Side-chain changes in a minibinder against sporulation protein YqfC

The target was sporulation protein YqfC from Clostridiaceae, with the sequence: MANKFDIPREAIEKIPKITIIGDEELTIENHGGILSFTDNEIRVKTCLGKMILKGRNFEIAYLSETTITVSGVFISFNLERRGDVDE

The starting design was a 94-residue helical minibinder: QELAKALGFADPEGAKSRALFILKKLENSESFLKFLVEADFSPELQKLKGKSIAELKKIFEKDAELALKFIAFLSEKIGKGIQDLGEFIRKESQ

Predicted structure:
């Protein structure tokens, strides 16, 4: 099982990539899974912490183990940093 | 839970949130209500048979693992995965 380029352990927990197209479509790549989903709030786990999306009329356009695309009206985005456990 | 992560959820609680969302979105969909009445639930989902939307919401509030299995069941019956289920929900909720 030769691997000429070992993937660092940091790359296993890939950094989330968020793409927003206008104010009506948002994609999160490399998510750690949906924590909750409502019409106006989505909470998503990532290696950086919890990503919290607020808006209206949220619907899932695509969902896989690593990627979610959401349609709706986006109002705000917040990252609750992962760090409280390490104290 | 590996099933939860394969479906895109962090854990069964995420799937519970999705199941409750689905029930809310489709509570007035005649085709969804007919599907629930006519569904041939697996043995582990038999307690869902004959339940109203309100009763299902209460059941899933108490049992996230059952909600996860319900999502998996819907994904298989309505489509070939969570994407097809999402398209069904969007279409039926208009």
């Amino acid at each position: 099982m030769a691997n000429k380029f070992d993937i660092p352990r940091e790359a296993i927990e890939k950094i989330p990539k968020i793409t927003i197209i206008g104010d009506e479509e948002l994609t999160i790549e490399n998510h750690g899974g949906i924590l909750s989903f409502t019409d106006n709030e989505i909470r998503v786990k990532t290696c950086l912490g919890k990503m919290i999306l607020k808006g209206r009329n949220f619907e899932i356009a695509y969902l896989s183990e690593t990627t979610i695309t959401v349609s709706g009206v986006f109002i705000s985005f917040n990252l609750e940093r992962r760090g409280d456990v390490d104290e | 839970q590996e099933l939860a992560k394969a479906l895109g959820f962090a854990d069964p609680e995420g799937a519970k949130s999705r199941a409750l969302f689905i029930l809310k979105k489709l509570e007035n969909s005649e085709s969804f209500l007919k599907f629930l009445v006519e569904a041939d639930f697996s043995p582990e989902l038999q307690k869902l048979k004959g339940k109203s939307i309100a009763e299902l919401k209460k059941i899933f509030e108490k049992d996230a693992e059952l909600a996860l299995k319900f999502i998996a069941f819907l994904s298989e019956k309505i489509g070939k995965g969570i994407q097809d289920l999402g398209e069904f929900i969007r279409k039926e909720s208009q």

The site consisted mostly of strands and their adjoining loops, along target residues H31 to D39 and F58 to E65, together with K45. In the starting design, a loop formed by binder residues G8, F9 and A10 lay along target I34. The binder's second helix reached target S36 to D39 and I60, and its sixth helix met target Y62 and L63. All structures and binding effects described here were computed, and none is an experimental finding.

Each variant was made from the best design up to that point, called the working design, and compared with it.

Under G86L, predicted binding to the target was much worse. Binder G86, in the sixth helix, had only grazed target I60. Leucine offered a nonpolar side chain to a nonpolar neighbor, yet the variant could not be placed reliably on the target, so no contacts were available to explain the loss. The starting design was kept.

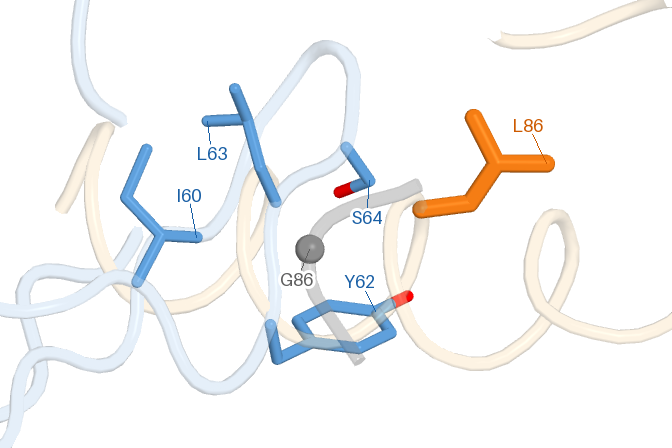
G86L overlaid on the earlier pose near target I60, Y62, L63 and S64, with the old side chain in gray, the new one in orange and target residues in blue. Here and below, any dashes link polar atoms that lie close in one sampled model; a bond that most other predictions lack is treated as absent in the text.

A10G/S93V probably impaired binding severely, according to the model. Binder A10 had rested against target G33, L35 and K45 and formed a backbone hydrogen bond with I34, whereas binder S93 had no lasting contact. The variant had no dependable pose. Glycine removes a methyl group and loosens the backbone, which may have unsettled the loop, although the two changes were not separated.

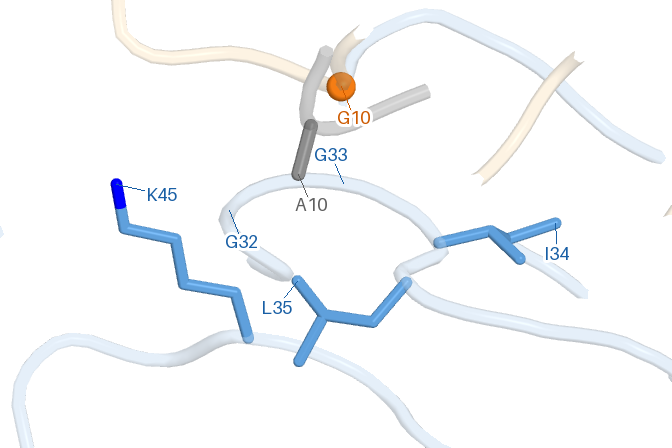
A10G overlaid on the earlier pose, beside target G33, I34, L35 and K45.

Relative to the working design, L7V/R18K seemed in the prediction to strongly disfavor complex formation. Binder L7, in the first helix, had brushed target L63, and binder R18, in the second, had leaned on target I60. Both replacements were smaller and may have covered these nonpolar residues less well, but the binding mode became uncertain and neither could be singled out.

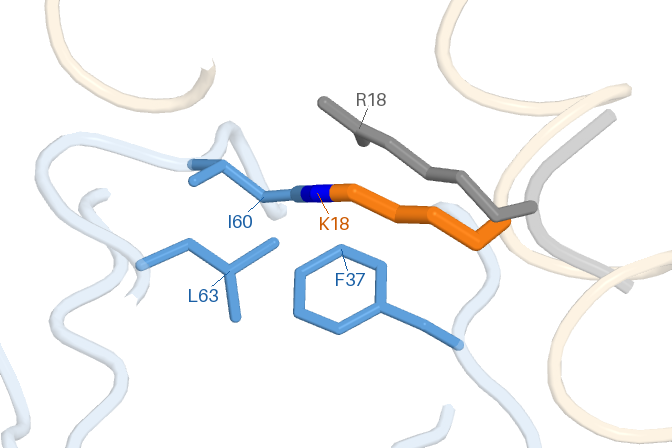
R18K with target F37, I60 and L63.

The G14V variant was predicted to be a far weaker binder than the working design. Binder G14, in the second helix, had lightly touched target I34 and L35, and no convincing complex was found with valine. A glycine with little contact can still matter by letting two surfaces approach closely, and a branched side chain may not have fitted.

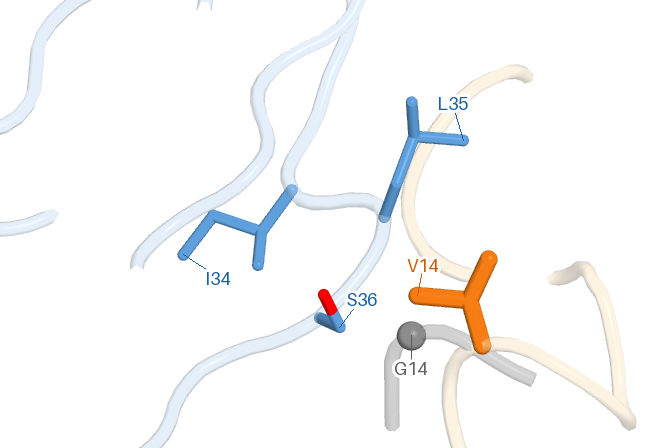
G14V overlaid on the earlier pose, near target I34, L35 and S36.

Under S17Q, modelled binding was much poorer. Binder S17 had sat against target S36 and hydrogen-bonded to the backbone of F37. Glutamine can also form hydrogen bonds, but its polar group lies farther from the main chain. The variant found no reliable pose, suggesting that reach mattered as well as polarity.

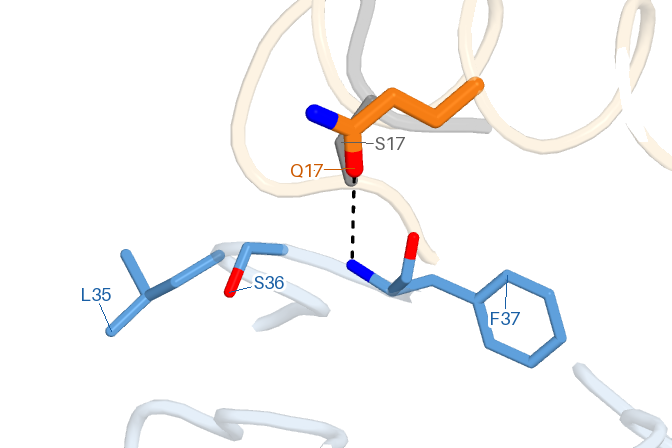
S17Q beside target L35, S36 and F37.

K5R/S17Y/F21Y was judged by the model likely to impair binding greatly. Binder K5 had skimmed target E65, and binder F21 had covered target F37, T38 and D39. The variant's placement was unresolved. Tyrosine at 17 put another long side chain where serine had been, a plausible cause given S17Q, but the other changes could have contributed.

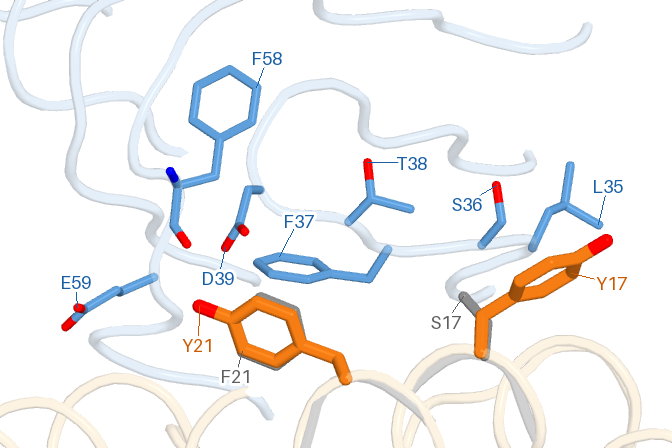
F21Y and S17Y overlaid on the earlier pose, with target L35 to D39, F58 and E59.

Compared with the working design, F9V/I82F appeared to make the computed complex much less favorable. Binder F9 had lain against target I34, and binder I82, in the sixth helix, against target L63. Both positions stayed hydrophobic, but one shrank and the other grew, and no trustworthy pose emerged. A poorer match in shape at either position could have been responsible.

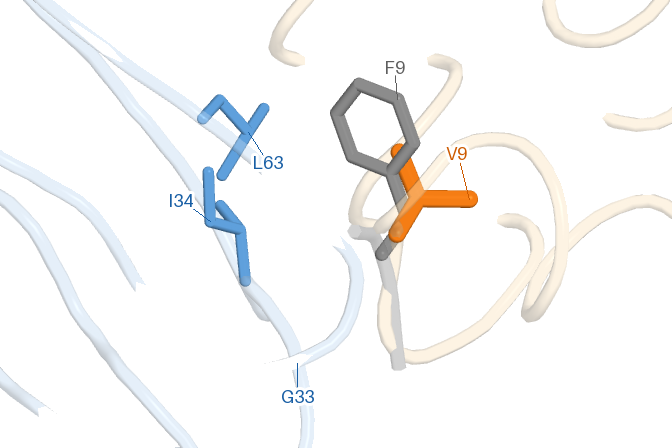
F9V overlaid on the earlier pose, near target G33, I34 and L63.

The R18Y variant was predicted to be a far stronger binder than the working design. Arginine at binder position 18 had contacted target I60, and tyrosine kept that contact while also reaching target F37. An aromatic ring probably suited this hydrophobic pair better than a flexible, charged side chain did. This variant became the working design.

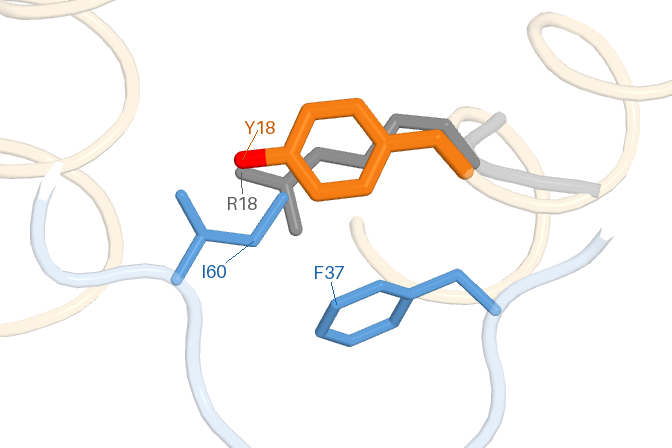
R18Y with target F37 and I60.

Under I82E, predicted binding was essentially unaffected. Glutamate at binder position 82 lay against target L63, as isoleucine had. Its methylene groups may have supplied enough contact while the charge stayed exposed to water. With no clear gain, I82 was retained.

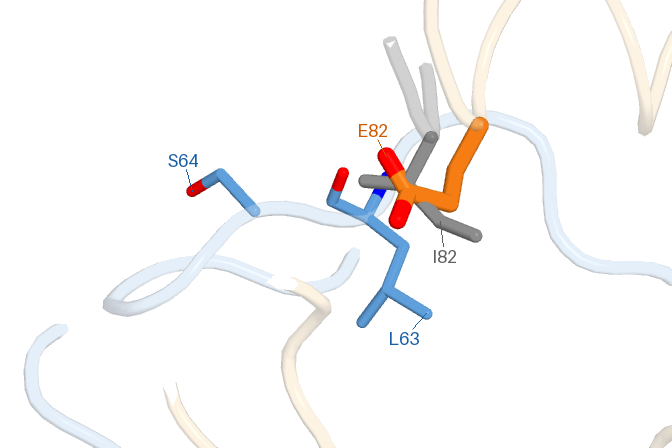
I82E beside target L63 and S64.

K5R/Q83N probably improved binding, by the model's estimate. Where binder K5 had only grazed target E65, arginine hydrogen-bonded to the backbones of target G32 and E65 and rested on G32. Its guanidinium group is well suited to bridging backbone carbonyls. Binder N83 stayed against target Y62 and hydrogen-bonded to the backbone of L63, which Q83 had done through its own backbone. The new arginine contacts offered the likelier explanation, though they were not tested alone. Both changes were carried forward.

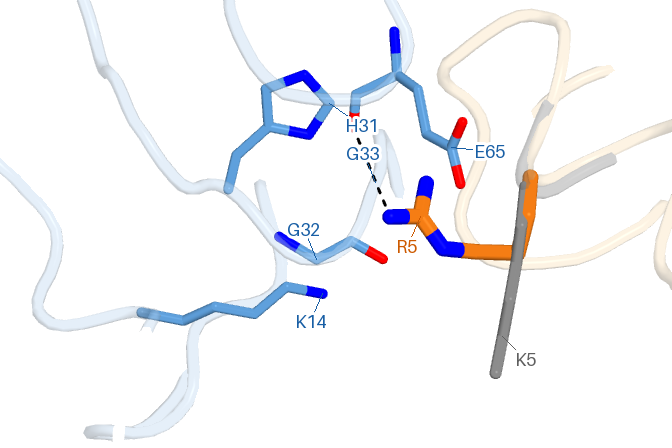
K5R with target H31, G32, G33 and E65.

Relative to the working design, D40P/N83Q/G86L seemed to favor complex formation in the prediction. Binder position 40, in a loop, made no steady target contact before or after. The restored Q83 kept the contact with target Y62 and the hydrogen bond to the L63 backbone. Binder G86 had lacked any steady contact in this design, whereas leucine settled against target I60, Y62 and L63. Binder R90 lost its contact with target E59. All three changes were kept.

Covering that hydrophobic patch was a plausible source of the gain, yet the same G86L had fared very badly in the starting design. Its effect apparently depended on the rest of the binder, which now also carried R5, Y18 and P40. The contacts did not reveal which of these mattered.

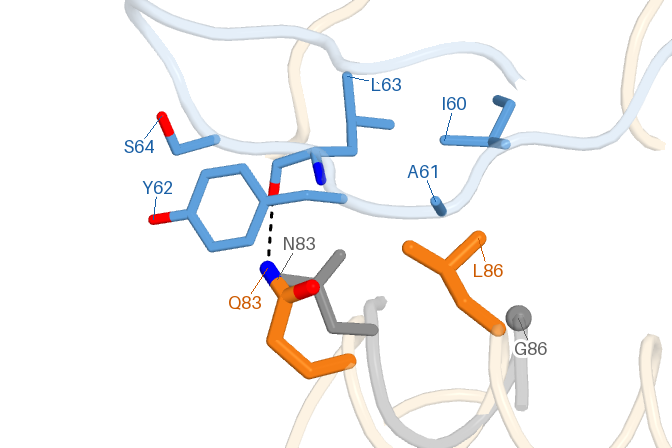
N83Q and G86L with target I60 to S64.

The G8P/G14P/Q83N variant was expected to bind far more weakly than the working design. Binder G8 had formed a backbone hydrogen bond with target I34, and binder G14 had lain close to target I34, L35 and S36. No reliable complex was obtained. Proline restricts the backbone and lacks an amide hydrogen, so it could have distorted either the loop or the second helix. N83 had been tolerated earlier and was a less likely cause.

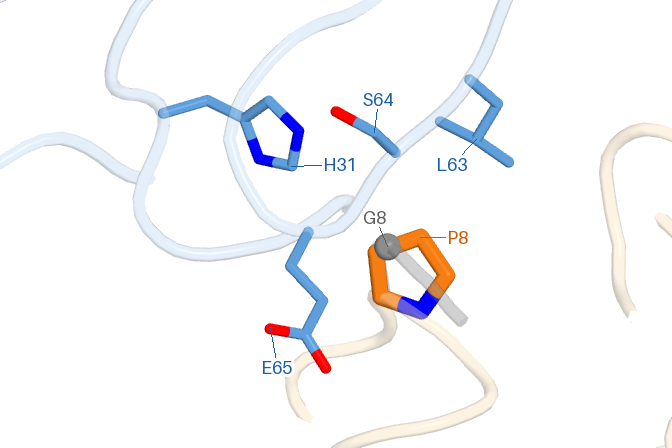
G8P near target H31, L63, S64 and E65.

Under G8P alone, computed binding was much worse. Proline at binder position 8 kept the backbone hydrogen bond with target I34 and added contacts with target H31, L63 and S64. However, binder R5 lost its hold on target G32 and the E65 backbone. The ring may have displaced the arginine, so that the added contact cost more than it supplied. G8 was retained.

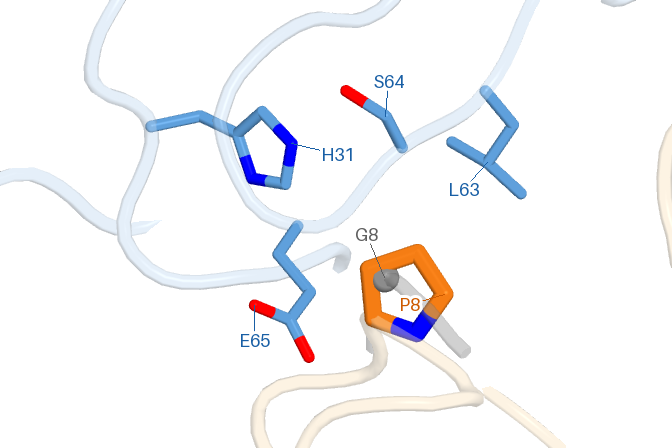
G8P with target H31, L63, S64 and E65.

F9Q was predicted to impair binding severely. Binder F9 had contacted target I34 and L63 in the working design, and glutamine made no lasting contact at all. Nearby, binder A6 now touched target L63 and binder L7 touched target F37, while binder R5 lost its contacts with G32 and the E65 backbone and simply leaned on E65. The phenyl ring had probably both covered a hydrophobic patch and held this end of the binder in place.

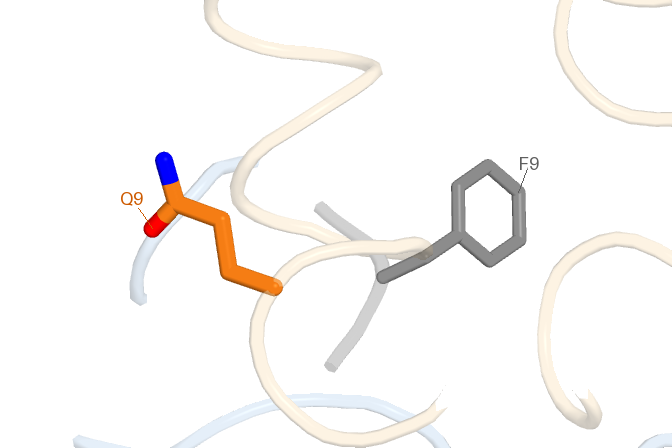
F9Q, with the old binder overlaid on the new pose and no target residue near enough to be drawn.

Against the working design, F9R seemed to strongly disfavor the modelled complex. Arginine at binder position 9 abandoned target I34 and L63, rested on G32 and hydrogen-bonded to the backbones of H31 and E65. Binder R5 traded its former contacts for a salt bridge with target E65, and binder L7 met target F37 and L63. The new polar bonds apparently could not replace the ring, and F9 stayed.

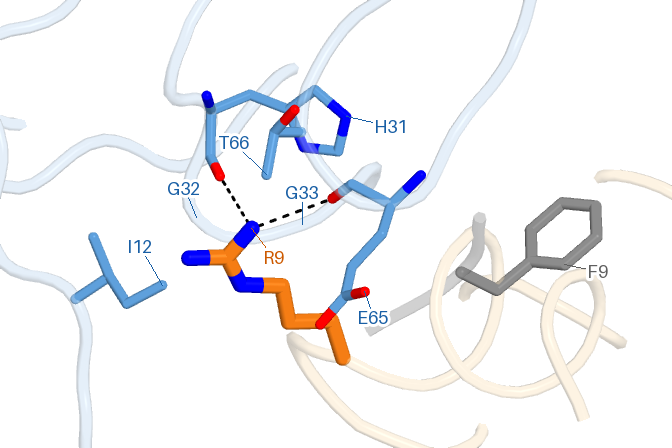
F9R, with the old binder overlaid on the new pose, near target H31, G32, G33 and E65.

The L7N/Q83V/L86V variant was a weaker binder than the working design in the prediction. Binder N7 brushed target L63, as L7 had. Binder V83 still touched target Y62 but lost the hydrogen bond to the L63 backbone. Binder V86 kept the leucine's partners and, like binder R90, gained contact with target A61. The lost bond, or valine's poor fit to a helix, may have explained the decline, but no change was isolated.

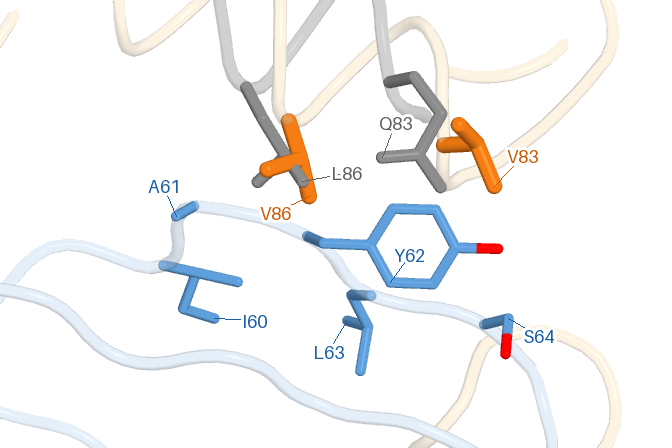
L86V and Q83V with target I60 to S64.

Under L86A, predicted binding was worse. Alanine at binder position 86 reached target I60 but no longer Y62 or L63, and binder Q83 lost its hydrogen bond to the L63 backbone. This single change supported the view that, in this background, leucine filled the patch and helped seat the sixth helix. L86 was retained.

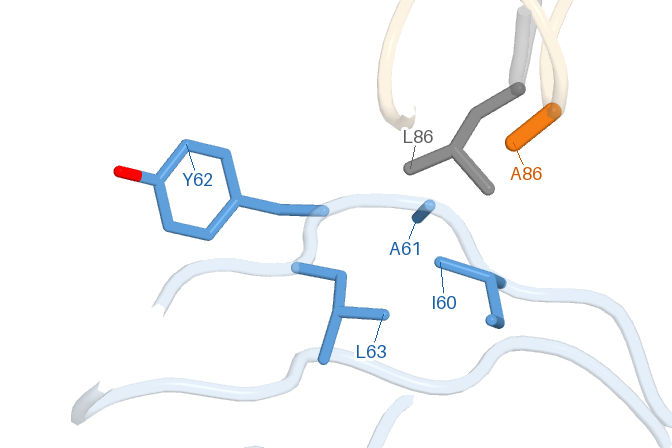
L86A with target I60, A61, Y62 and L63.

A6H/R90M probably made no difference to binding, as modelled. Binder H6 only grazed target E65, like the alanine before it. Binder R90 had skimmed target E59, and methionine made similarly faint contact with E59, I60, A61 and S71, while binder K25 came to rest against E59. Both changed positions appeared peripheral, and neither change was adopted.

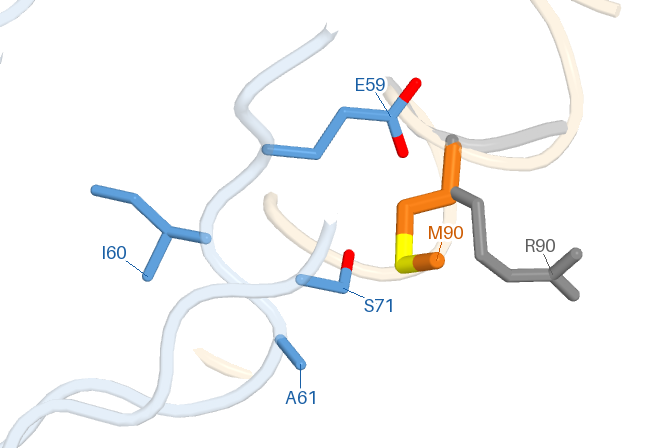
R90M near target E59, I60, A61 and S71.

Relative to the working design, S17A/Y18F was predicted to strongly disfavor complex formation. Each change removed a hydroxyl group. Binder A17 still touched target S36 but lost the hydrogen bond to the F37 backbone, and binder F18 kept target I60 but lost F37. A salt bridge gained between binder K25 and target D39 apparently did not compensate. The hold on F37 seemed important, although the loss could not be divided between the two changes.

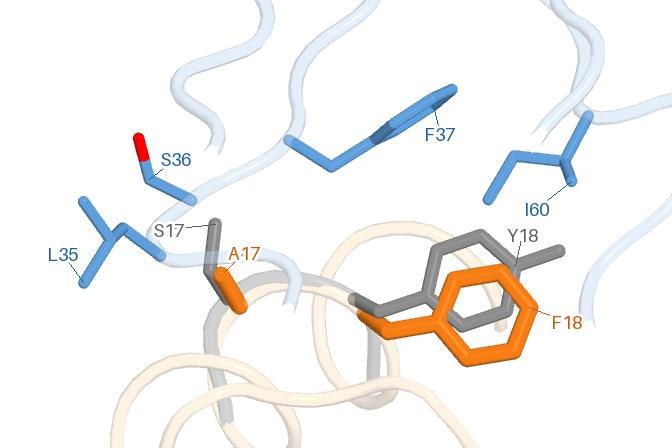
S17A and Y18F with target L35, S36, F37 and I60.

The best design overall carried K5R/R18Y/D40P/G86L, with position 83 back at its original glutamine. It had a confidently modelled interface and was predicted to bind far better than the starting design. Its sequence was: QELARALGFADPEGAKSYALFILKKLENSESFLKFLVEAPFSPELQKLKGKSIAELKKIFEKDAELALKFIAFLSEKIGKGIQDLLEFIRKESQ

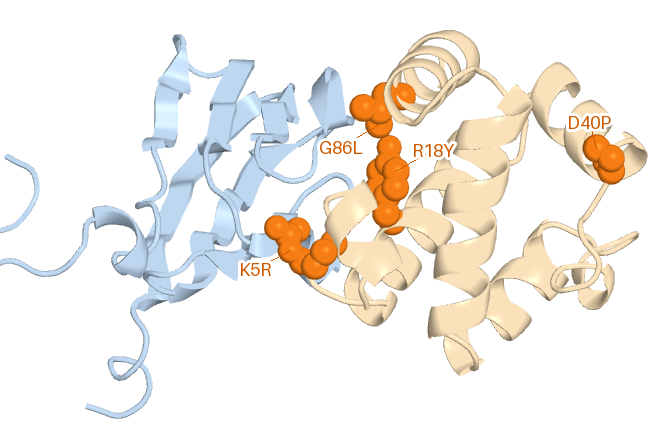
The final complex, with the target in pale blue, the binder in pale orange and the side chains that differ from the start as orange spheres.

Taken together, the predictions favored a binder that covered the target's hydrophobic residues and hydrogen-bonded to the backbone beside them. The preferred nonpolar contacts came from binder F9 on target I34 and L63, binder Y18 on target F37 and I60, and, in the improved background, binder L86 on target I60, Y62 and L63. The backbone bonds came from binder G8 and A10 to target I34, a short serine at 17 to target F37, an arginine at 5 to target G32 and E65, and glutamine or asparagine at 83 to target L63. Binder F21 on target F37 to D39, and a salt bridge from binder K25 to target E59, completed the interface, though neither was tested alone.

The predictions argued against polar side chains at binder position 9, proline at 8, added bulk at 14 or 17, shortening L86, and removing the hydroxyls at 17 and 18 together. Positions 6, 82 and 90 tolerated the changes tried. Added contacts were favored only in variants that also preserved the main anchors.